# An antibody Fv against a Thomasclavelia DNA-packaging protein

The surface we are looking at belongs to a DNA-packaging protein from Thomasclavelia, and our sequence may be just one domain of it. The antibody covers a patch of helices, where hydrophobic side chains lie next to charged ones, along with a neighbouring loop rich in aspartate.

Here is the target: MDQKNKSFYLEKIKILLDIDDTDIYDSKIEILLSGAINTLKKAGIPEIEKDSELATNYAICLALETSKLMDMDFNSDILQRLYITSVVTLRTEFTDEK

And here is the starting Fv: VH: EVQLVESGGGLVKPGGSLKLSCTASGFTFSKYDMSWVRQTPEKRLEWVAFISKDGSEKYYPDTVKGRFTISRDNAENTLYLQMSSLKSEDTAIYYCARAFYRIIKYWGLGTTLTVSS VL: DIQMTQSPSSLSASLGGRVTITCKASQDVYRDLAWYQHKPGKGPRLLIHYAALLRPGIPSRFSGSGSGRDYSFSISNLEPEDVATYYCLQDYDGYSFGAGTKLELK

Modelled complex:
Amino acid sequence: MDQKNKSFYLEKIKILLDIDDTDIYDSKIEILLSGAINTLKKAGIPEIEKDSELATNYAICLALETSKLMDMDFNSDILQRLYITSVVTLRTEFTDEK
Amino acid sequence: EVQLVESGGGLVKPGGSLKLSCTASGFTFSKYDMSWVRQTPEKRLEWVAFISKDGSEKYYPDTVKGRFTISRDNAENTLYLQMSSLKSEDTAIYYCARAFYRIIKYWGLGTTLTVSS
Amino acid sequence: DIQMTQSPSSLSASLGGRVTITCKASQDVYRDLAWYQHKPGKGPRLLIHYAALLRPGIPSRFSGSGSGRDYSFSISNLEPEDVATYYCLQDYDGYSFGAGTKLELK
């Protein structure tokens, strides 16, 4: 993932997890982002470009995957529901075509 | 605590100029994009200007393009709006707003500009 | 320019009641939609972003939903502190606010 896409997804992850008020997690998110991307690839979701109409669905998936790895006390049933919908949407887009 | 304090509003005649300031505290100012948003007497909210965190990108709606200039001084934690060729339609409460990837989470209390003969 | 059509312009409801406000965008905004509360003498307060994500500290009686062009915002168990004007904002392409909905209690 190139640097512009990494910066875009870092910012989206921070806003989705409501930690954009601080940069103390930035280095940890950047490290964990590679793991989250690989987890999603194994689930049939390729890397998504920041300009894609699917970029926000991908960002939601990345946010939840990184939050699990960060062991954050982030309780959002709404984010969990958005994650499920986003995974379904993304898998549908790439099933049998990848 | 995030605080945004606007100042510099006042009464100006049509065709006049005014510069608004916004002093930021409680966060690392240079890490955030900033915007100006105004509330008209009709209670409508209108975006007025955007500036990126390093000041390299500035955007305006057509209604103010060419008349308003947004700027920032990251060393002084201050956001500015230079307004010229003011019209009666520019009468509003002007809010300083902090953005992170377009999401506006924090707003100031506003400063009032009145453009009247 | 993306136009946001917010309805209704005003509401009157009873304590403990429920109200719903809608915003329709002139094009798909891909859930890049926020809801703000605005009280006189204060700056607007972000309640919800990405159509449905409540900020920490915002009561769960506030909710948002929608996708595409059609978005809704609801308040349940209305309290006196909910008297305010509410605005939607799209931040997908530029910023466009709805016209606002003034909420009053009976």

Numbering runs sequentially along each chain rather than following an antibody scheme. Binder residues are marked heavy or light. All structures and binding effects here come from a prediction model, not from the bench.

At the outset, the heavy chain meets the target's helix around Glu11 and Ile15, and the loop from Asp18 to Asp23. The light chain covers the target's Thr56, Ile60, Ile78, Leu79 and Leu82. We compare each variant with the working design, meaning the best one so far.

## The helical patch and the acidic loop

We begin with light R31Y, in CDR-L1, where the arginine only grazes the target's Leu82. The mutation is predicted to be damaging. The model cannot place this variant with confidence, and so faint an original contact does little to explain why. We keep the arginine.

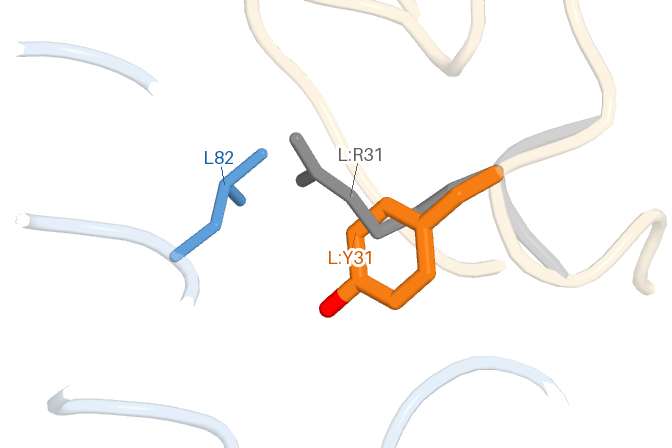
Light R31Y, laid onto the earlier design's pose beside target Leu82, with the old side chain gray, the new one orange and the target's residues blue. These views use one predicted model apiece and draw its polar contacts as dashes; the text counts only contacts that most of the models share.

Now to CDR-H3, with heavy R98Y and heavy I103F. Heavy Arg98 forms salt bridges with the target's Asp20 and Asp21, while heavy Ile103 rests against its Ile15. Together, the mutations are predicted to be tolerated. The tyrosine hydrogen-bonds to Asp20 and lies against Asp21, and the phenylalanine reaches both Ile15 and Asp20. Elsewhere, heavy Lys105 gains a salt bridge to Asp21, while heavy Lys53 loses its bridge to the target's Glu11. Gains and losses may simply cancel, and the working design stays as it is.

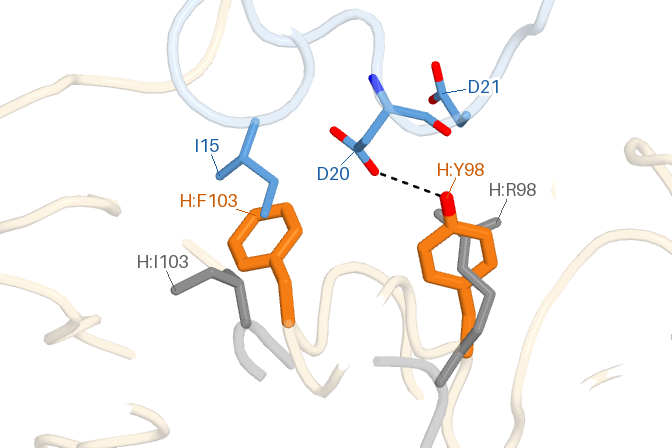
Heavy R98Y and I103F with the target's Ile15, Asp20 and Asp21.

Next, heavy R98N comes with heavy F100D. The same arginine is replaced, along with a ring that spreads across the target's Glu11, Lys14, Ile15 and Asp20. By the model, this variant is less likely to bind, and we set it aside. No dependable pose emerges. Trading a broad ring and a positive charge for short side chains, one of them acidic, plausibly suits this acidic neighbourhood poorly, though we cannot separate the two mutations.

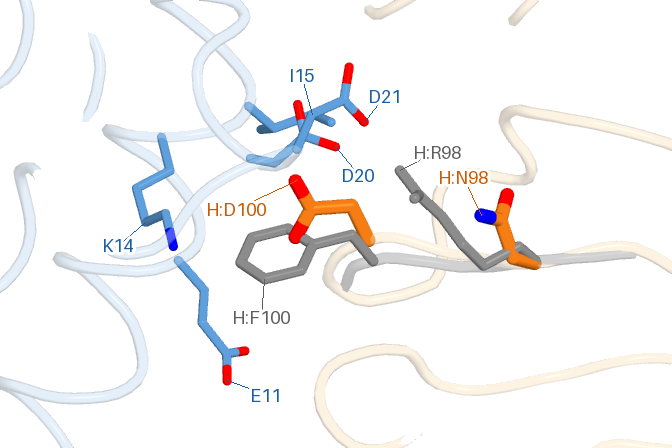
Heavy F100D and R98N, laid onto the earlier design's pose, with the target's Glu11, Lys14, Ile15, Asp20 and Asp21.

Heavy Y106F removes just a hydroxyl, from a tyrosine that touches the target's Asp21 and hydrogen-bonds to it. That is predicted to be damaging. The pose becomes uncertain, but the chemistry suggests a reason: phenylalanine keeps the ring while offering the carboxylate no hydrogen-bond donor. The tyrosine stays.

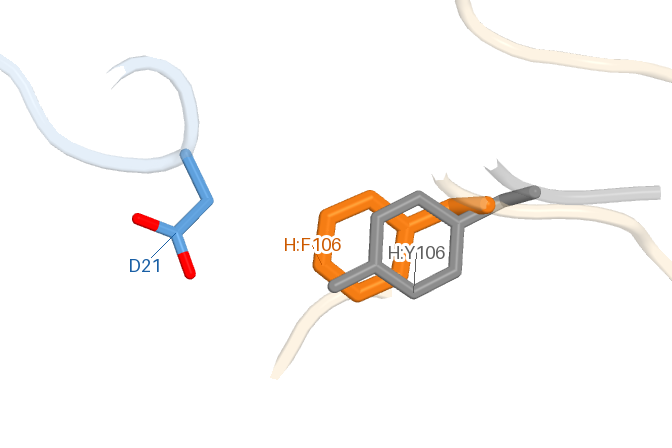
Heavy Y106F next to the target's Asp21.

## CDR-L2 and its surroundings

Consider heavy K31R with light Y50W. The lysine pairs with the target's Asp23, and the tyrosine sits on its Thr56, Ile60 and Leu82. The model makes this variant less likely to bind, so neither mutation is kept. We have no trustworthy structure to inspect. Since arginine preserves the charge, crowding by the larger tryptophan is a tempting explanation, but either change could be responsible.

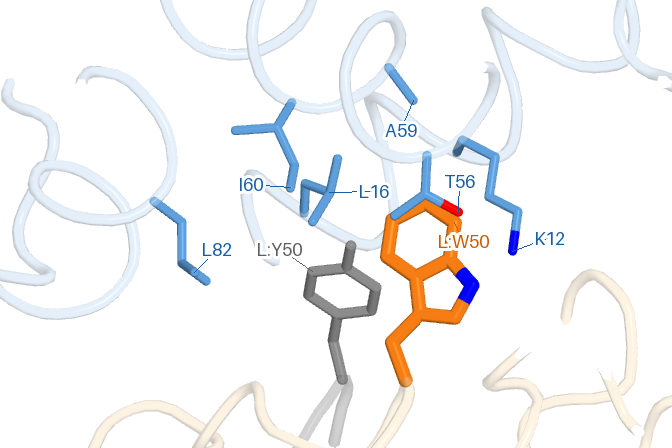
Light Y50W among the target's Lys12, Leu16, Thr56, Ala59, Ile60 and Leu82.

What about light Y50R, replacing that same ring over Thr56, Ile60 and Leu82? The prediction is that it is severely damaging, and it is dropped. The model finds no convincing arrangement for the complex. Most likely a flexible, charged side chain is a poor substitute for a flat ring on this largely nonpolar surface, with the target's Lys12 nearby as well.

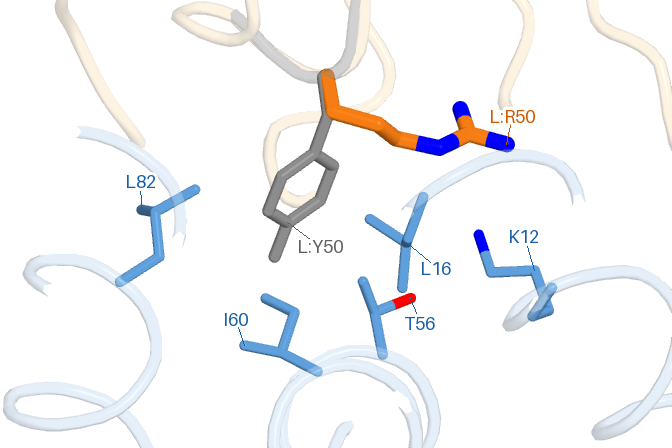
Light Y50R, laid onto the earlier design's pose, with the target's Lys12, Leu16, Thr56, Ile60 and Leu82.

Then we have heavy Y101F with light H49P. The tyrosine, in CDR-H3, lies along the target's Phe8, Glu11 and Lys12. The histidine, a framework residue just before CDR-L2, touches its Ile15. This pair is predicted to be damaging and goes no further. With the pose unresolved, we can only infer: proline may distort the backbone leading into CDR-L2, and the lost hydroxyl may also matter.

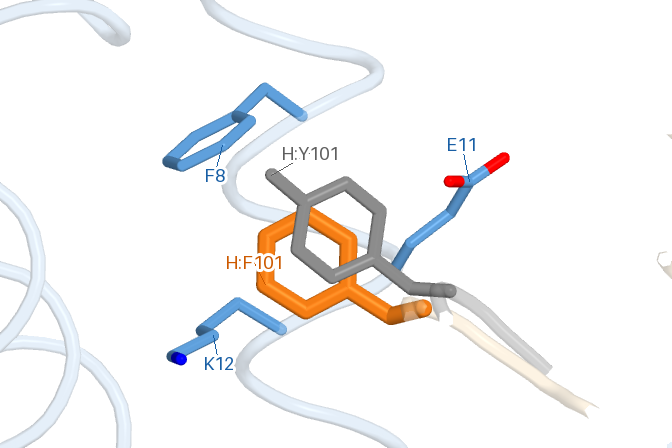
Heavy Y101F with the target's Phe8, Glu11 and Lys12.

Light A52V changes a CDR-L2 alanine that scarcely reaches the target's Ile78. It is predicted to be advantageous, and this variant becomes the working design. Valine now nestles against both Ile78 and Leu82, although light Asp32 loses its salt bridge to the target's Lys12. The added methyl groups probably fill out the hydrophobic contact enough to outweigh that loss.

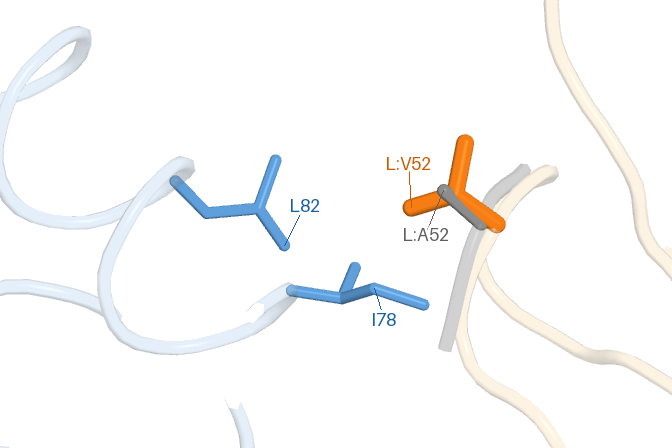
Light A52V beside the target's Ile78 and Leu82.

## CDR-H1, CDR-H3 and the light-chain loops

Take heavy Y32F together with light D32F. In the working design, the tyrosine hydrogen-bonds to the backbone of the target's Asp20, and the aspartate just brushes its Lys12. This variant is far less likely to bind, by the model, and is discarded. Its placement is unreliable. Both mutations put a nonpolar ring where a polar group faced the target, and either could carry the cost.

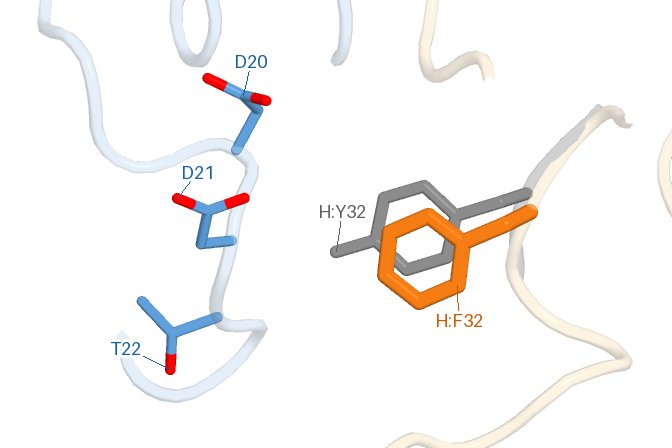
Heavy Y32F, laid onto the earlier design's pose, with the target's Asp20, Asp21 and Thr22.

Heavy I103T and light V52A shrink the side chains touching the target's Ile15 and its Ile78 and Leu82, respectively. The combination is predicted to be strongly damaging, so both residues stay. No clear binding mode survives. Thinning the hydrophobic contact on both chains at once is a reasonable explanation, though the share of each is unknown.

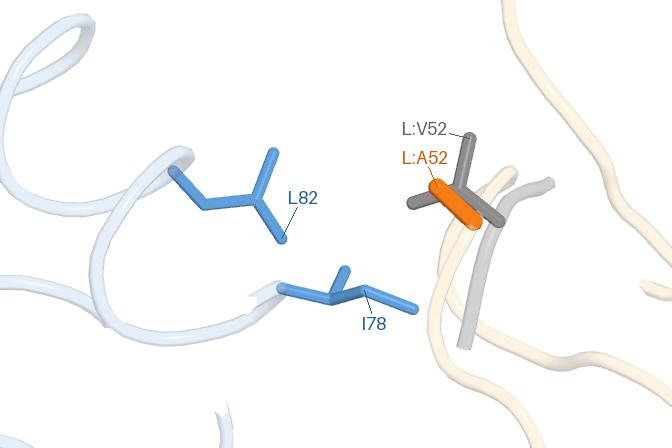
Light V52A with the target's Ile78 and Leu82.

Heavy Y32F returns, this time with heavy F100Y. One hydroxyl leaves the backbone of the target's Asp20, and another is added to the ring covering Glu11, Lys14, Ile15 and Asp20. The model finds this variant much less likely to bind, and we leave it behind. Again the geometry is uncertain. Y32F has now appeared in two large setbacks, which points toward its hydrogen bond, but it has never been tested alone.

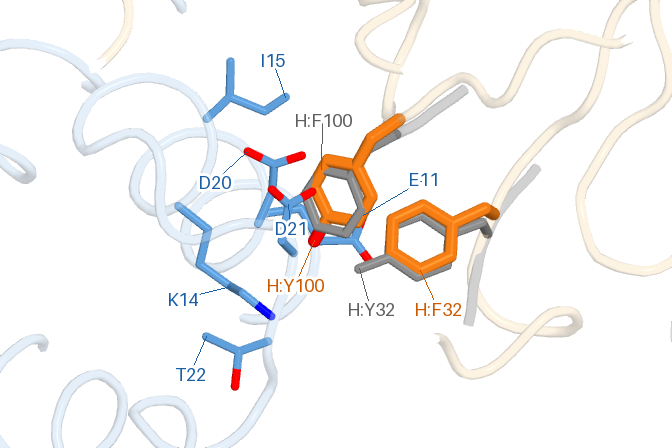
Heavy F100Y and Y32F with the target's Glu11, Lys14, Ile15, Asp20, Asp21 and Thr22.

Now two tyrosines change, through heavy Y101D and light Y50F. The first currently touches the target's Phe8 and Lys12, and the second its Thr56, Ile60 and Leu82. The pair is predicted to be strongly advantageous, and both enter the working design. The aspartate forms a salt bridge with Lys12, despite lying near the like charge of the target's Glu11. The phenylalanine keeps the old ring's partners. The new charge pair could explain the gain, as could shedding a hydroxyl on a nonpolar patch, and we cannot credit either alone.

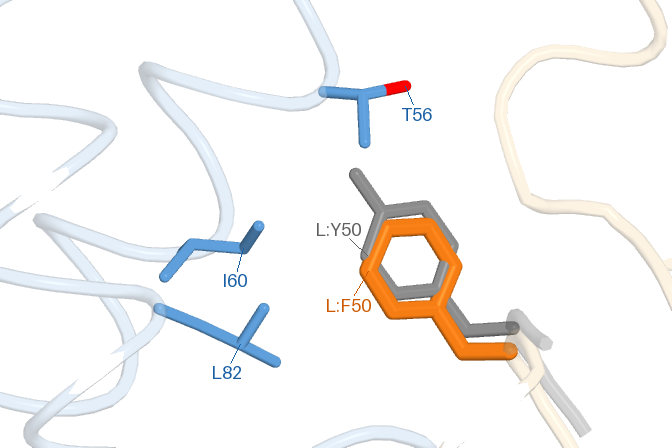
Light Y50F against the target's Thr56, Ile60 and Leu82.

Next come heavy Y32E and light V52A. The tyrosine now lies against the target's Asp20 and Asp21 and hydrogen-bonds to their backbone, while the valine contacts Ile78 and Leu82. By the model, this variant is far less likely to bind, and the working design stands. The glutamate loses those hydrogen bonds and puts negative charge beside Asp21, and the alanine hardly reaches Ile78. Heavy Lys105 also exchanges its salt bridge to the target's Asp18 for one to Asp21. Repulsion at the acidic loop probably adds to the cost of thinner packing.

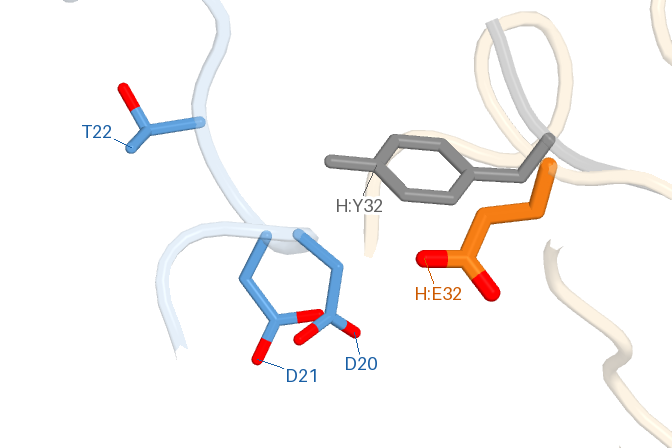
Heavy Y32E by the target's Asp20, Asp21 and Thr22.

## The light chain's side of the interface

Light V52A appears again, now with light R31I. The valine's partners are still the target's Ile78 and Leu82, and the arginine only skims Leu82. This combination is predicted to be tolerated. Alanine makes only faint contact, and light Phe50 loses the target's Ile60 and Leu82. However, the isoleucine meets the target's Thr56, light Asp32 hydrogen-bonds to that threonine, and light Tyr30 hydrogen-bonds to the target's Glu53. New CDR-L1 contacts seem to make up for what CDR-L2 gives away. With no net gain, we keep the working design.

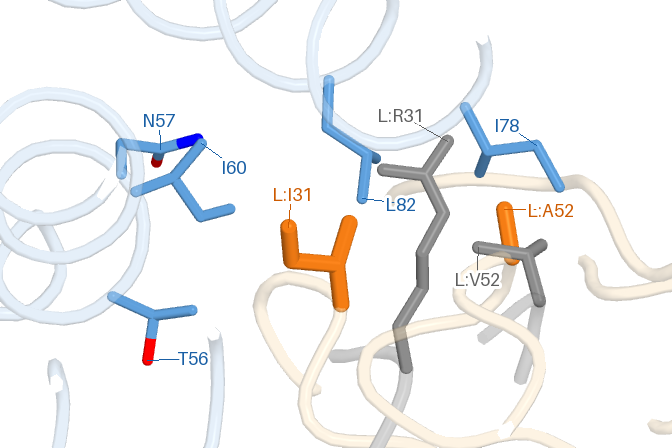
Light V52A and R31I with the target's Thr56, Asn57, Ile60, Ile78 and Leu82.

Light H49V and light P56W replace the histidine against the target's Ile15 and the proline against its Asp18. The resulting variant is more likely to bind, by the model, and we carry both forward. Valine makes only slight contact with Ile15, while the tryptophan has a backbone hydrogen bond with Asp18. Light Leu53 gains the target's Leu16, and heavy Lys105 gains a salt bridge to Asp21. Replacing proline frees a backbone NH, which may help, but the benefit could also come from a broader resettling of the interface.

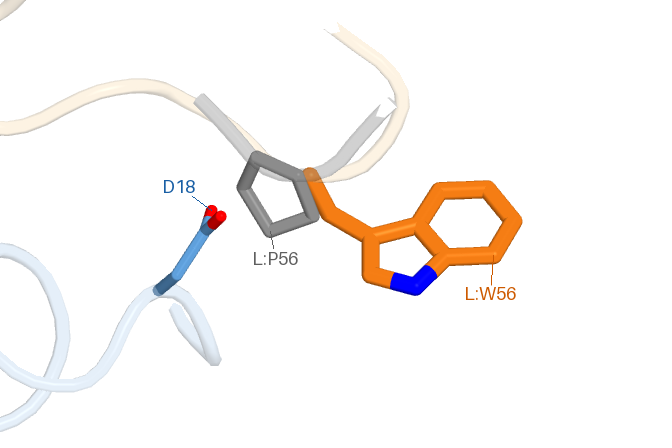
Light P56W next to the target's Asp18.

## The whole interface

That last variant is the best overall. It carries heavy Y101D and light H49V, Y50F, A52V and P56W. It has a confidently modelled interface and is predicted to be far more likely to bind than the starting Fv.

Its sequence is: VH: EVQLVESGGGLVKPGGSLKLSCTASGFTFSKYDMSWVRQTPEKRLEWVAFISKDGSEKYYPDTVKGRFTISRDNAENTLYLQMSSLKSEDTAIYYCARAFDRIIKYWGLGTTLTVSS VL: DIQMTQSPSSLSASLGGRVTITCKASQDVYRDLAWYQHKPGKGPRLLIVFAVLLRWGIPSRFSGSGSGRDYSFSISNLEPEDVATYYCLQDYDGYSFGAGTKLELK

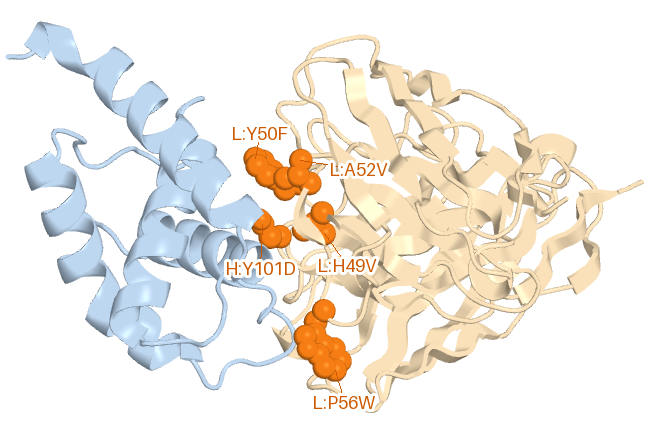
The final complex, with the target pale blue, the binder pale orange and the side chains that differ from the start as orange spheres.

So what does this target want? At its acidic loop, the predictions favor positive charges and hydrogen-bond donors. Heavy Lys31, Arg98 and Lys105 and light Arg55 supply the charges, while heavy Tyr32 and Tyr106 and the backbone at light 56 supply hydrogen bonds. Along the adjoining helix, they favor heavy Phe100 and Ile103 over the target's Ile15, with heavy Lys53 facing Glu11 and heavy Asp101 facing Lys12.

On the hydrophobic patch around the target's Ile60, Ile78 and Leu82, the predictions favor modestly sized nonpolar side chains: light Phe50, Val52 and Leu53. They argue against arginine at light 50, tyrosine at light 31 and removing the hydroxyl of heavy Tyr106. More tentatively, because these changes came in pairs, they discourage replacing heavy Tyr32, putting an acid at heavy 100 or a proline at light 49, and shrinking the hydrophobic contacts with nothing to compensate.